User: The target is a bacterial CENP-V/GFA domain-containing protein.

Target sequence: MPSIEGGCLCGDVRYTTTAEPVVVALCHCTHCQRQSGAAYSVNVGVPKGALQFTRGRTQVYADTGGSGQPVYRHFCGRCGSPILSDVVARPTLDWVKAGTLDDTSWVRPTLALWCDSAQPWVEANDMPAGVQTFAQGPKAA

Starting minibinder: GKEVEAEVKPLETVTINFEGKDYKVMFAPMEFDKGTFLPGRVNGEIVPLQLESETDEEITFYYNIDKKVKLRVTLDKDGNLTASIYN

Predicted starting complex, target first:
Amino acid sequence: MPSIEGGCLCGDVRYTTTAEPVVVALCHCTHCQRQSGAAYSVNVGVPKGALQFTRGRTQVYADTGGSGQPVYRHFCGRCGSPILSDVVARPTLDWVKAGTLDDTSWVRPTLALWCDSAQPWVEANDMPAGVQTFAQGPKAA
Amino acid sequence: GKEVEAEVKPLETVTINFEGKDYKVMFAPMEFDKGTFLPGRVNGEIVPLQLESETDEEITFYYNIDKKVKLRVTLDKDGNLTASIYN
């Protein structure tokens, strides 16, 4: 498996992984909207701990998820780029922000979470075919 | 048609040989209040497994690998995954 590489806007934070992504998810929760400044985040699920930082280090915002468990939001301290979310309630995966990937040609969402929080203009026609939608997030593992 | 199955652990990559071809599969079940979603990969591609049936005992998903070869994945209530490749 070729490595997956990416980084923040300014170049201070870079990462790599050889782990295979298992899911690409849209998240409409209001915390993702605020952190991204967009209508939703696009998240690549990789096995927990698989992302290796090859340059710099992220800063972390300790957030709280819908389960009451922490969500650690990693971002670049210089440019603000969100890099990954460590969702404690989901201990098997880390969620890489797809917009920070060097190569996005393989990115195809199959899952949409927190659709009850979606902005009203985001309709079914704005999602790729085959995306399965959920009103809220997954249960704690 | 012919069918070959294997037990698969979550996030474990397993190779299933079916009619002389290798199929690498990996799955990571996700539970929701209403339903289960099954992320998966087949031969290096993220695939959108679709719900086929759901009972109190098990949930079955499917994916058409190509026009002839199909994938079925069964998740039982104990969390065990069984993947079947068939035609």

The structures and binding effects here are computed estimates that experiments would have to confirm.

My colleague thinks the binder swap p.Pro48Leu binds more poorly than the starting design. Is that true?

Expert: No, it is predicted to bind much more strongly. On binder strand 7, Pro48 only grazes target Thr110 and Gly130, whereas leucine packs against target Leu111 and Gln132, probably thanks to its longer nonpolar reach. Binder Lys34 also gains a hydrogen bond to the backbone of target Thr133, although binder Phe37 and Ile46 give up some packing. Leu48 carries forward.

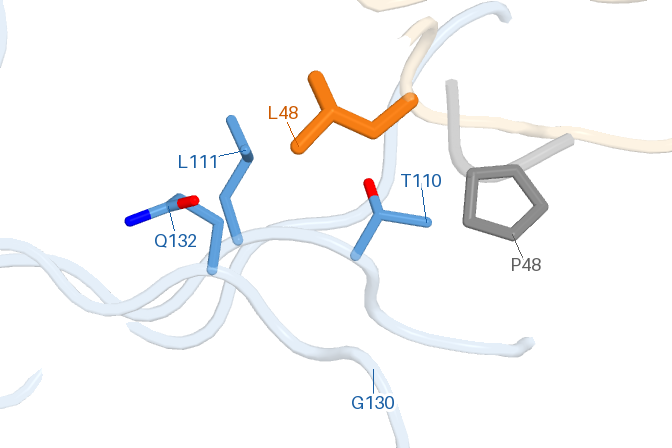
The p.Pro48Leu swap, with the old side chain gray, the new one orange, and target Thr110, Leu111, Gly130 and Gln132 blue. In every panel, a dashed line is a polar contact in that particular model; the discussion ignores those that don't recur across predictions.

User: Is binding lower or higher after adding p.Met26Tyr?

Expert: Lower, by prediction, so Met26 stays. Both side chains on strand 3 rest against target Glu20 and Val22. Tyrosine adds a hydrogen bond to the Glu20 backbone, but binder Leu11 loses contact with Val22. Flexible methionine may fit here more easily than a rigid ring.

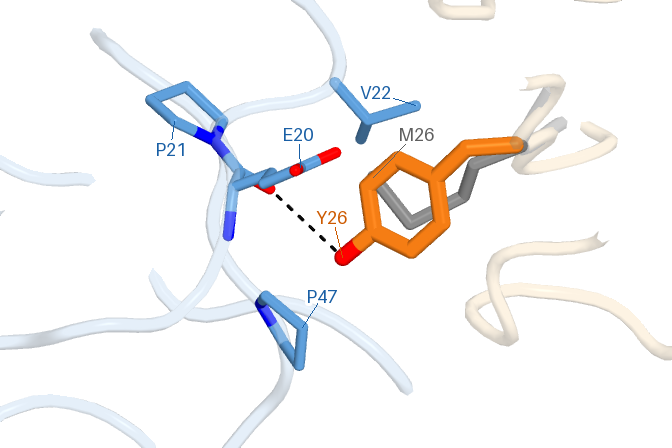
The p.Met26Tyr swap beside target Glu20, Pro21, Val22 and Pro47.

User: Does a design with p.Met30Glu, p.Arg41Tyr, p.Ile46Tyr and p.Val47Thr bind more tightly or more loosely than the best design so far?

Expert: Far more loosely, the predictions say, and it is dropped. No reliable pose emerges, so the new contacts are unknown. Beforehand, binder Met30 lies against target Arg90, Trp95 and Pro138, binder Arg41 forms a salt bridge with target Glu20, and binder Ile46 meets target Pro21, Val23 and Trp106. Disturbing any of these could be costly.

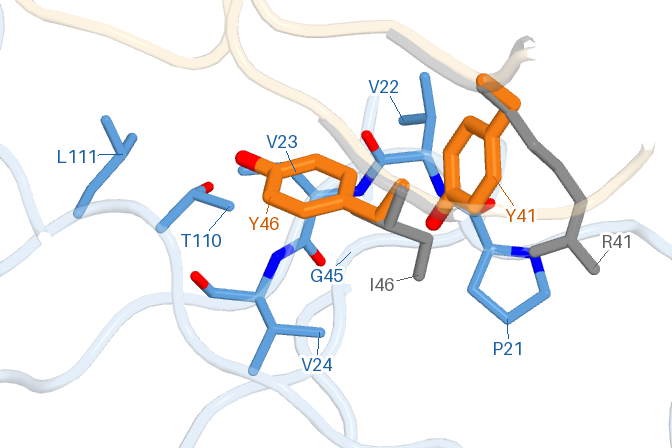
The p.Ile46Tyr and p.Arg41Tyr swaps, laid onto the earlier pose near target Pro21, Val22, Val23 and Val24.

User: With p.Phe37Tyr, would you call the result a stronger or weaker binder?

Expert: Stronger, as modelled, and Tyr37 joins Leu48 in the best design so far. Either ring on strand 5 packs against target Gln132 and Phe134. The added hydroxyl shows no new hydrogen bond to the target, so the contacts leave the gain unexplained.

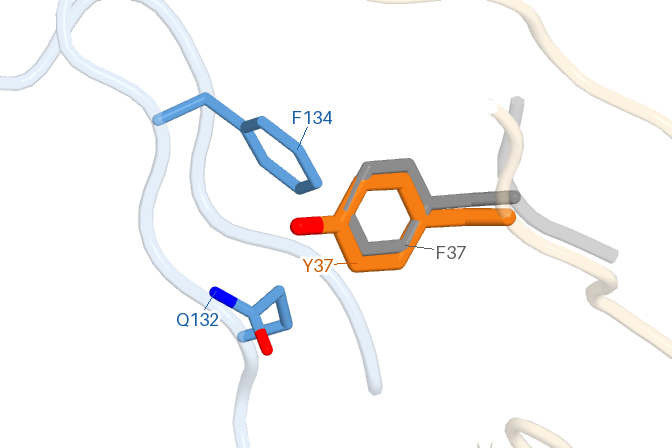
The p.Phe37Tyr swap with target Gln132 and Phe134.

User: Is binding gained or reduced with p.Gly40Ala?

Expert: Predicted binding is reduced, so this design is set aside. Glycine and alanine on strand 6 both just brush target Val22, but the pose shifts. Binder Met30 leaves target Leu111 and Pro138, while binder Pro29 picks up target Thr92 and Leu93. That may be a poor trade.

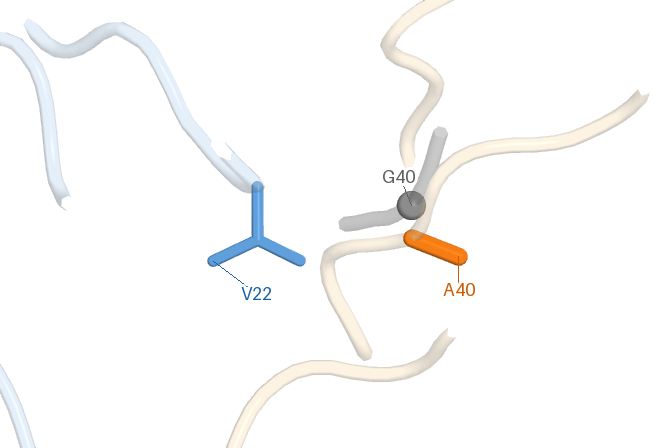
The p.Gly40Ala swap next to target Val22.

User: My colleague expects p.Gly40Ala, p.Arg41Asn, p.Glu45Val and p.Leu81Met together to bind more poorly than the best design so far. Do you agree?

Expert: No, the combination is predicted to bind more strongly, and all four swaps carry forward. Binder Ala40 now makes a backbone-to-backbone hydrogen bond with target Val22. Asn41 gives up arginine's packing, keeps its hydrogen bond to the backbone of target Pro21, and adds one to target Glu20. Val45 lightly touches target Arg108, which gains a hydrogen bond from the backbone of binder Ile46. Position 81 has no steady target contact either way.

Since alanine alone fares worse, the shorter Asn41 may be letting strand 6 settle against the target, but no swap can take sole credit.

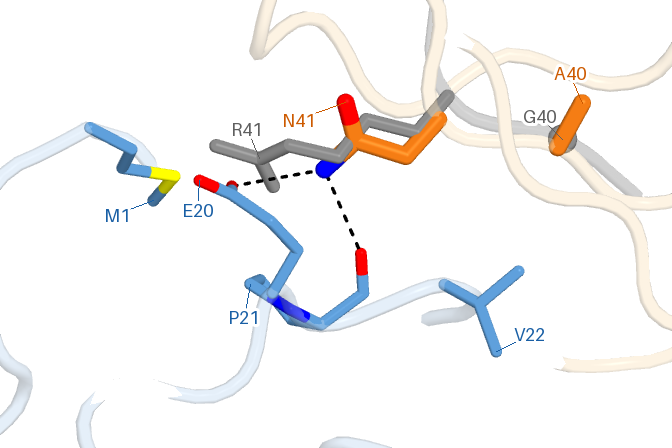
The p.Arg41Asn and p.Gly40Ala swaps with target Met1, Glu20, Pro21 and Val22.

User: Is binding lower or higher after p.Asp33Glu, p.Ala40Gly, p.Asn41Arg and p.Leu48Pro?

Expert: Much lower in the predictions, so none is kept. Gly40 loses the backbone bond to target Val22, and Pro48 loses leucine's packing against target Thr110, Leu111 and Gln132. Arg41 forms a salt bridge with target Glu20, apparently too little compensation. Position 33 only skims target Lys139 before and after. Undoing earlier gains plausibly explains the drop.

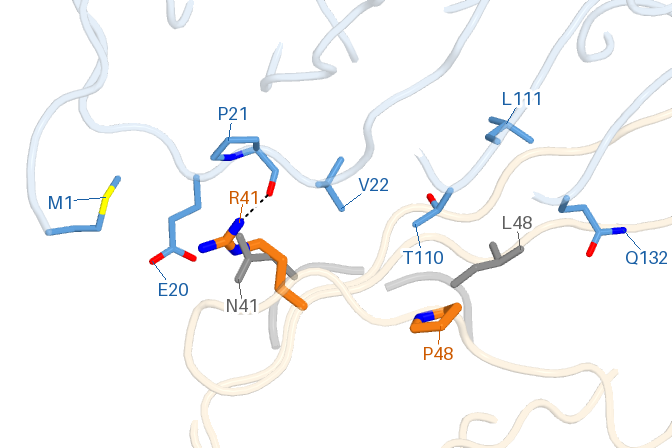
The p.Asn41Arg and p.Leu48Pro swaps with target Glu20, Pro21, Thr110, Leu111 and Gln132.

User: Do p.Phe32Gln, p.Asp33Glu, p.Pro39Trp and p.Val45Asp make binding tighter or looser?

Expert: Far looser, as computed, and the design is dropped. On strand 4, Phe32 nestles among target Leu113, Phe134, Gly137 and Pro138. Glutamine retains only Phe134 from that patch, while hydrogen bonding to target Arg90. The pose shifts, and binder Glu31 loses its backbone bond with target Lys139. Binder Trp39 and Glu33 add contacts, and Asp45 makes no lasting ones. Losing the ring may outweigh those additions, though this design does not isolate it.

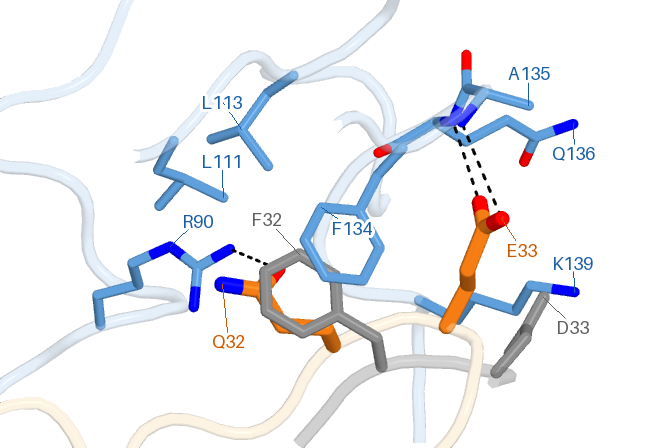
The p.Phe32Gln and p.Asp33Glu swaps with target Arg90, Leu113, Phe134, Gln136 and Lys139.

User: Would p.Asn41Thr give a stronger or weaker binder?

Expert: A much weaker one, by prediction, so Asn41 stays. Threonine still hydrogen bonds to target Glu20 but loses the bond to the backbone of target Pro21. The salt bridge between binder Lys24 and target Glu20 also goes. Asparagine's amide seems able to bridge this target loop in a way the shorter, branched threonine cannot.

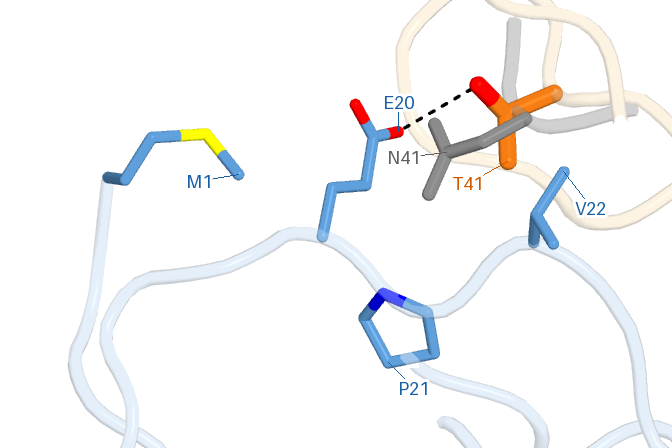
The p.Asn41Thr swap beside target Met1, Glu20, Pro21 and Val22.

User: Is binding gained or reduced with p.Pro29Tyr, p.Glu31Trp, p.Phe32Tyr and p.Leu48Phe?

Expert: Predicted binding is greatly reduced, and the swaps are discarded. Every replacement is a larger, aromatic residue, including at binder Glu31, which pairs with target Lys139, and at the well-packed binder Phe32 and Leu48. Crowding is plausible, but without a dependable pose it remains a guess.

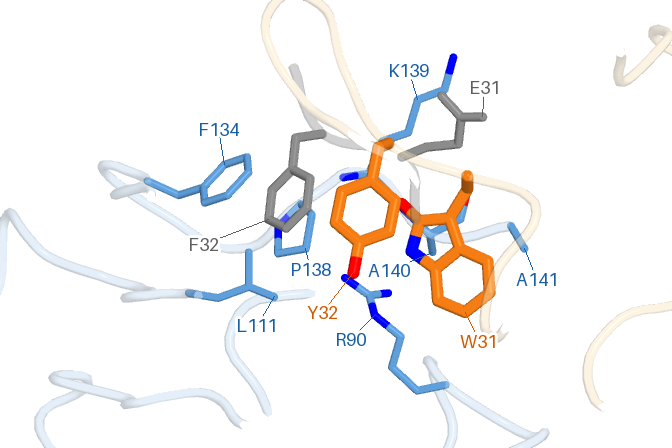
The p.Phe32Tyr and p.Glu31Trp swaps with target Arg90, Phe134, Pro138 and Lys139.

User: My colleague thinks p.Phe32Trp binds more poorly than the best design so far. Is that so?

Expert: Yes, it is predicted to bind far more poorly, so Phe32 stays. Tryptophan keeps target Pro138 and reaches Leu111, but loses Leu113, Phe134 and Gly137. The backbone bond between binder Glu31 and target Lys139 disappears too. Being aromatic seems insufficient here, with the patch apparently suited to phenylalanine's size and shape.

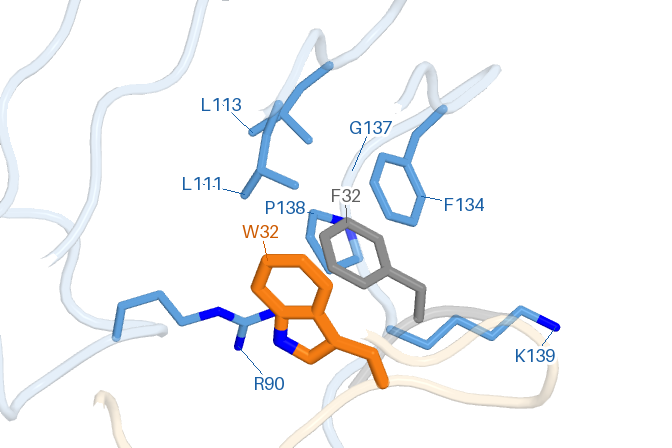
The p.Phe32Trp swap among target Leu111, Leu113, Phe134, Gly137 and Pro138.

User: Is binding lower or higher after p.Met26Tyr, p.Tyr37Phe, p.Ile46Met and p.Lys68His?

Expert: Much lower, as modelled, and none carries forward. Met46 on strand 7 extends its packing to target Val22 and Val24, but its backbone no longer bonds to target Arg108. Loop position 68 has no steady target contact in either form. Binder Tyr26 and Phe37 are each the less favored option in single-swap comparisons, so the blame cannot simply go to Met46.

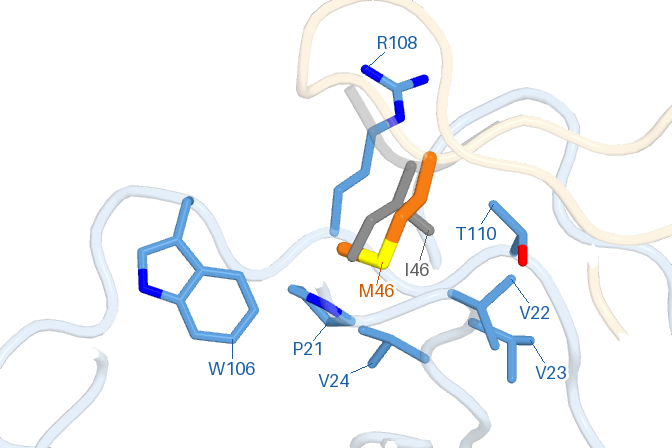
The p.Ile46Met swap with target Pro21, Val22, Val23, Val24, Trp106 and Arg108.

User: Does a design with p.Phe32Ser, p.Val45Leu, p.Ile46Arg and p.Leu48Phe bind more tightly or more loosely?

Expert: It is expected to bind far more loosely and is dropped. Its placement on the target is uncertain, leaving only the old contacts as clues. Serine removes the ring that meets target Leu113 and Phe134, while arginine brings charge to a position facing the nonpolar target Pro21, Val23 and Trp106. Either could contribute.

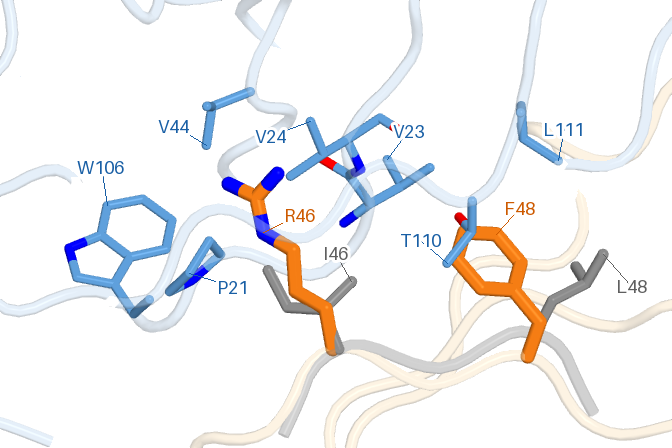
The p.Ile46Arg and p.Leu48Phe swaps, laid onto the earlier pose near target Pro21, Val23, Trp106 and Leu111.

User: With p.Glu31Trp, p.Phe32Gln, p.Tyr37Lys and p.Pro39Met, is the binder stronger or weaker?

Expert: Much weaker in the predictions, so the best design so far stands. Binder Phe32 and Tyr37 both lean on target Phe134, and binder Pro39 on target Val23. Replacing both rings with flexible polar chains probably costs packing, although there is no trustworthy pose to show it.

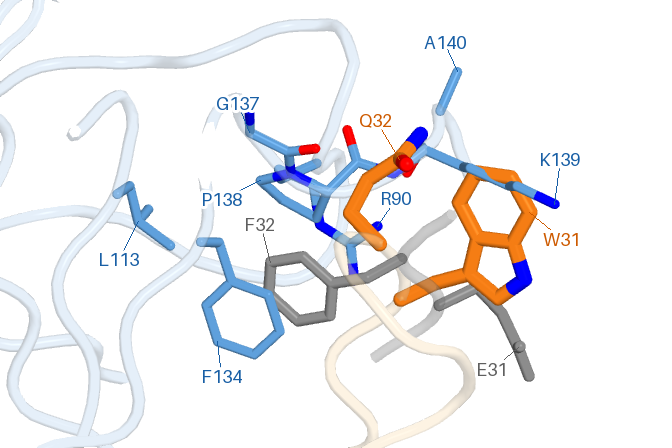
The p.Phe32Gln and p.Glu31Trp swaps, laid onto the earlier pose near target Leu113, Phe134, Pro138 and Lys139.

User: Is binding gained or reduced with p.Asp33Thr?

Expert: Computed binding is sharply reduced, so Asp33 stays. This loop residue only grazes target Lys139, and threonine makes no steady contact, which hardly explains so large a drop. Nearby, however, binder Glu31 loses its backbone bond to Lys139, and binder Met30 leaves target Leu111 and Pro138. Aspartate often stabilizes turns and may help position strand 4.

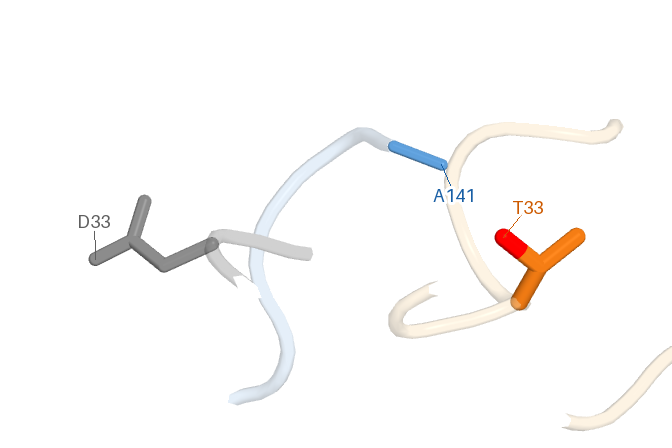
The p.Asp33Thr swap near target Ala141, with the old binder laid onto the new pose.

User: My colleague suspects that p.Ala40Leu binds more poorly than the best design so far. Does it?

Expert: Yes, predicted binding is weaker, and Ala40 stays. Leucine merely brushes target Val22, without alanine's backbone hydrogen bond, and binder Ile46 loses its backbone bond to target Arg108. The bulkier side chain may hold the backbones apart.

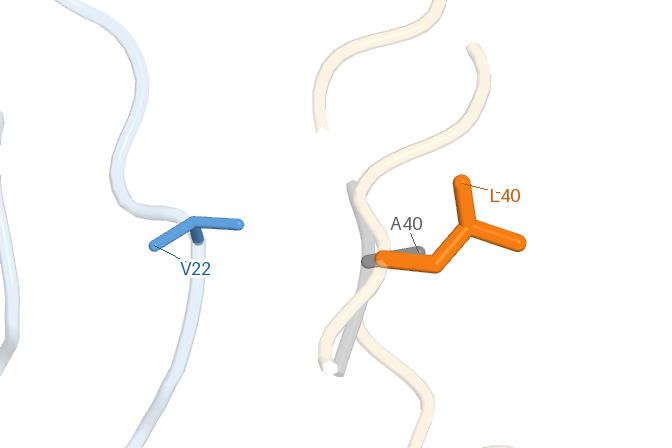
The p.Ala40Leu swap next to target Val22.

User: Which design is best overall?

Expert: The one carrying p.Phe37Tyr, p.Gly40Ala, p.Arg41Asn, p.Glu45Val, p.Pro48Leu and p.Leu81Met. It is predicted to bind far better than the start, with a confidently modelled interface.

Final sequence: GKEVEAEVKPLETVTINFEGKDYKVMFAPMEFDKGTYLPANVNGVIVLLQLESETDEEITFYYNIDKKVKLRVTLDKDGNMTASIYN

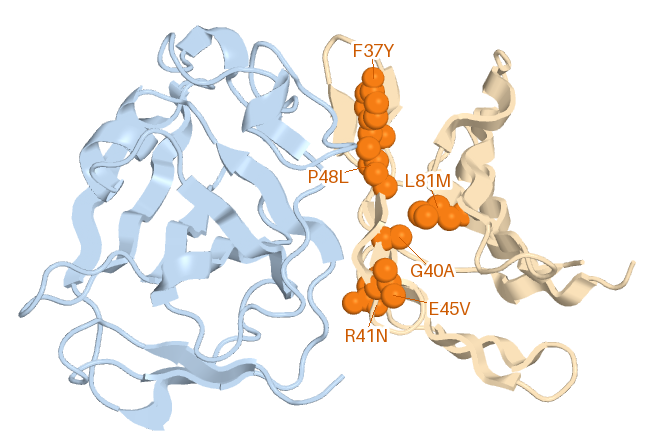
The whole final complex, with the target pale blue, the binder pale orange, and side chains that differ from the start as orange spheres.

User: What does this target want from a binder?

Expert: The predictions favor well-fitted nonpolar packing alongside backbone hydrogen bonds. They favor binder Leu48 against target Thr110, Leu111 and Gln132, and binder Phe32 and Tyr37 around target Phe134. Flexible binder Met26 covers target Val22, while binder Ile46, never swapped alone, covers target Pro21, Val23 and Trp106.

They also favor small Ala40 in the company of Asn41's amide, bonding to target Glu20 through Val22, and binder Asp33, which seems to support the backbone pairing of binder Glu31 with target Lys139.

They disfavor proline at binder position 48, tyrosine at 26, leucine at 40, threonine at 33 or 41, and tryptophan at 32. Designs with polar replacements at 32 also fare badly, though always alongside other swaps. Extra contacts do not reliably help when existing packing or backbone bonds are lost.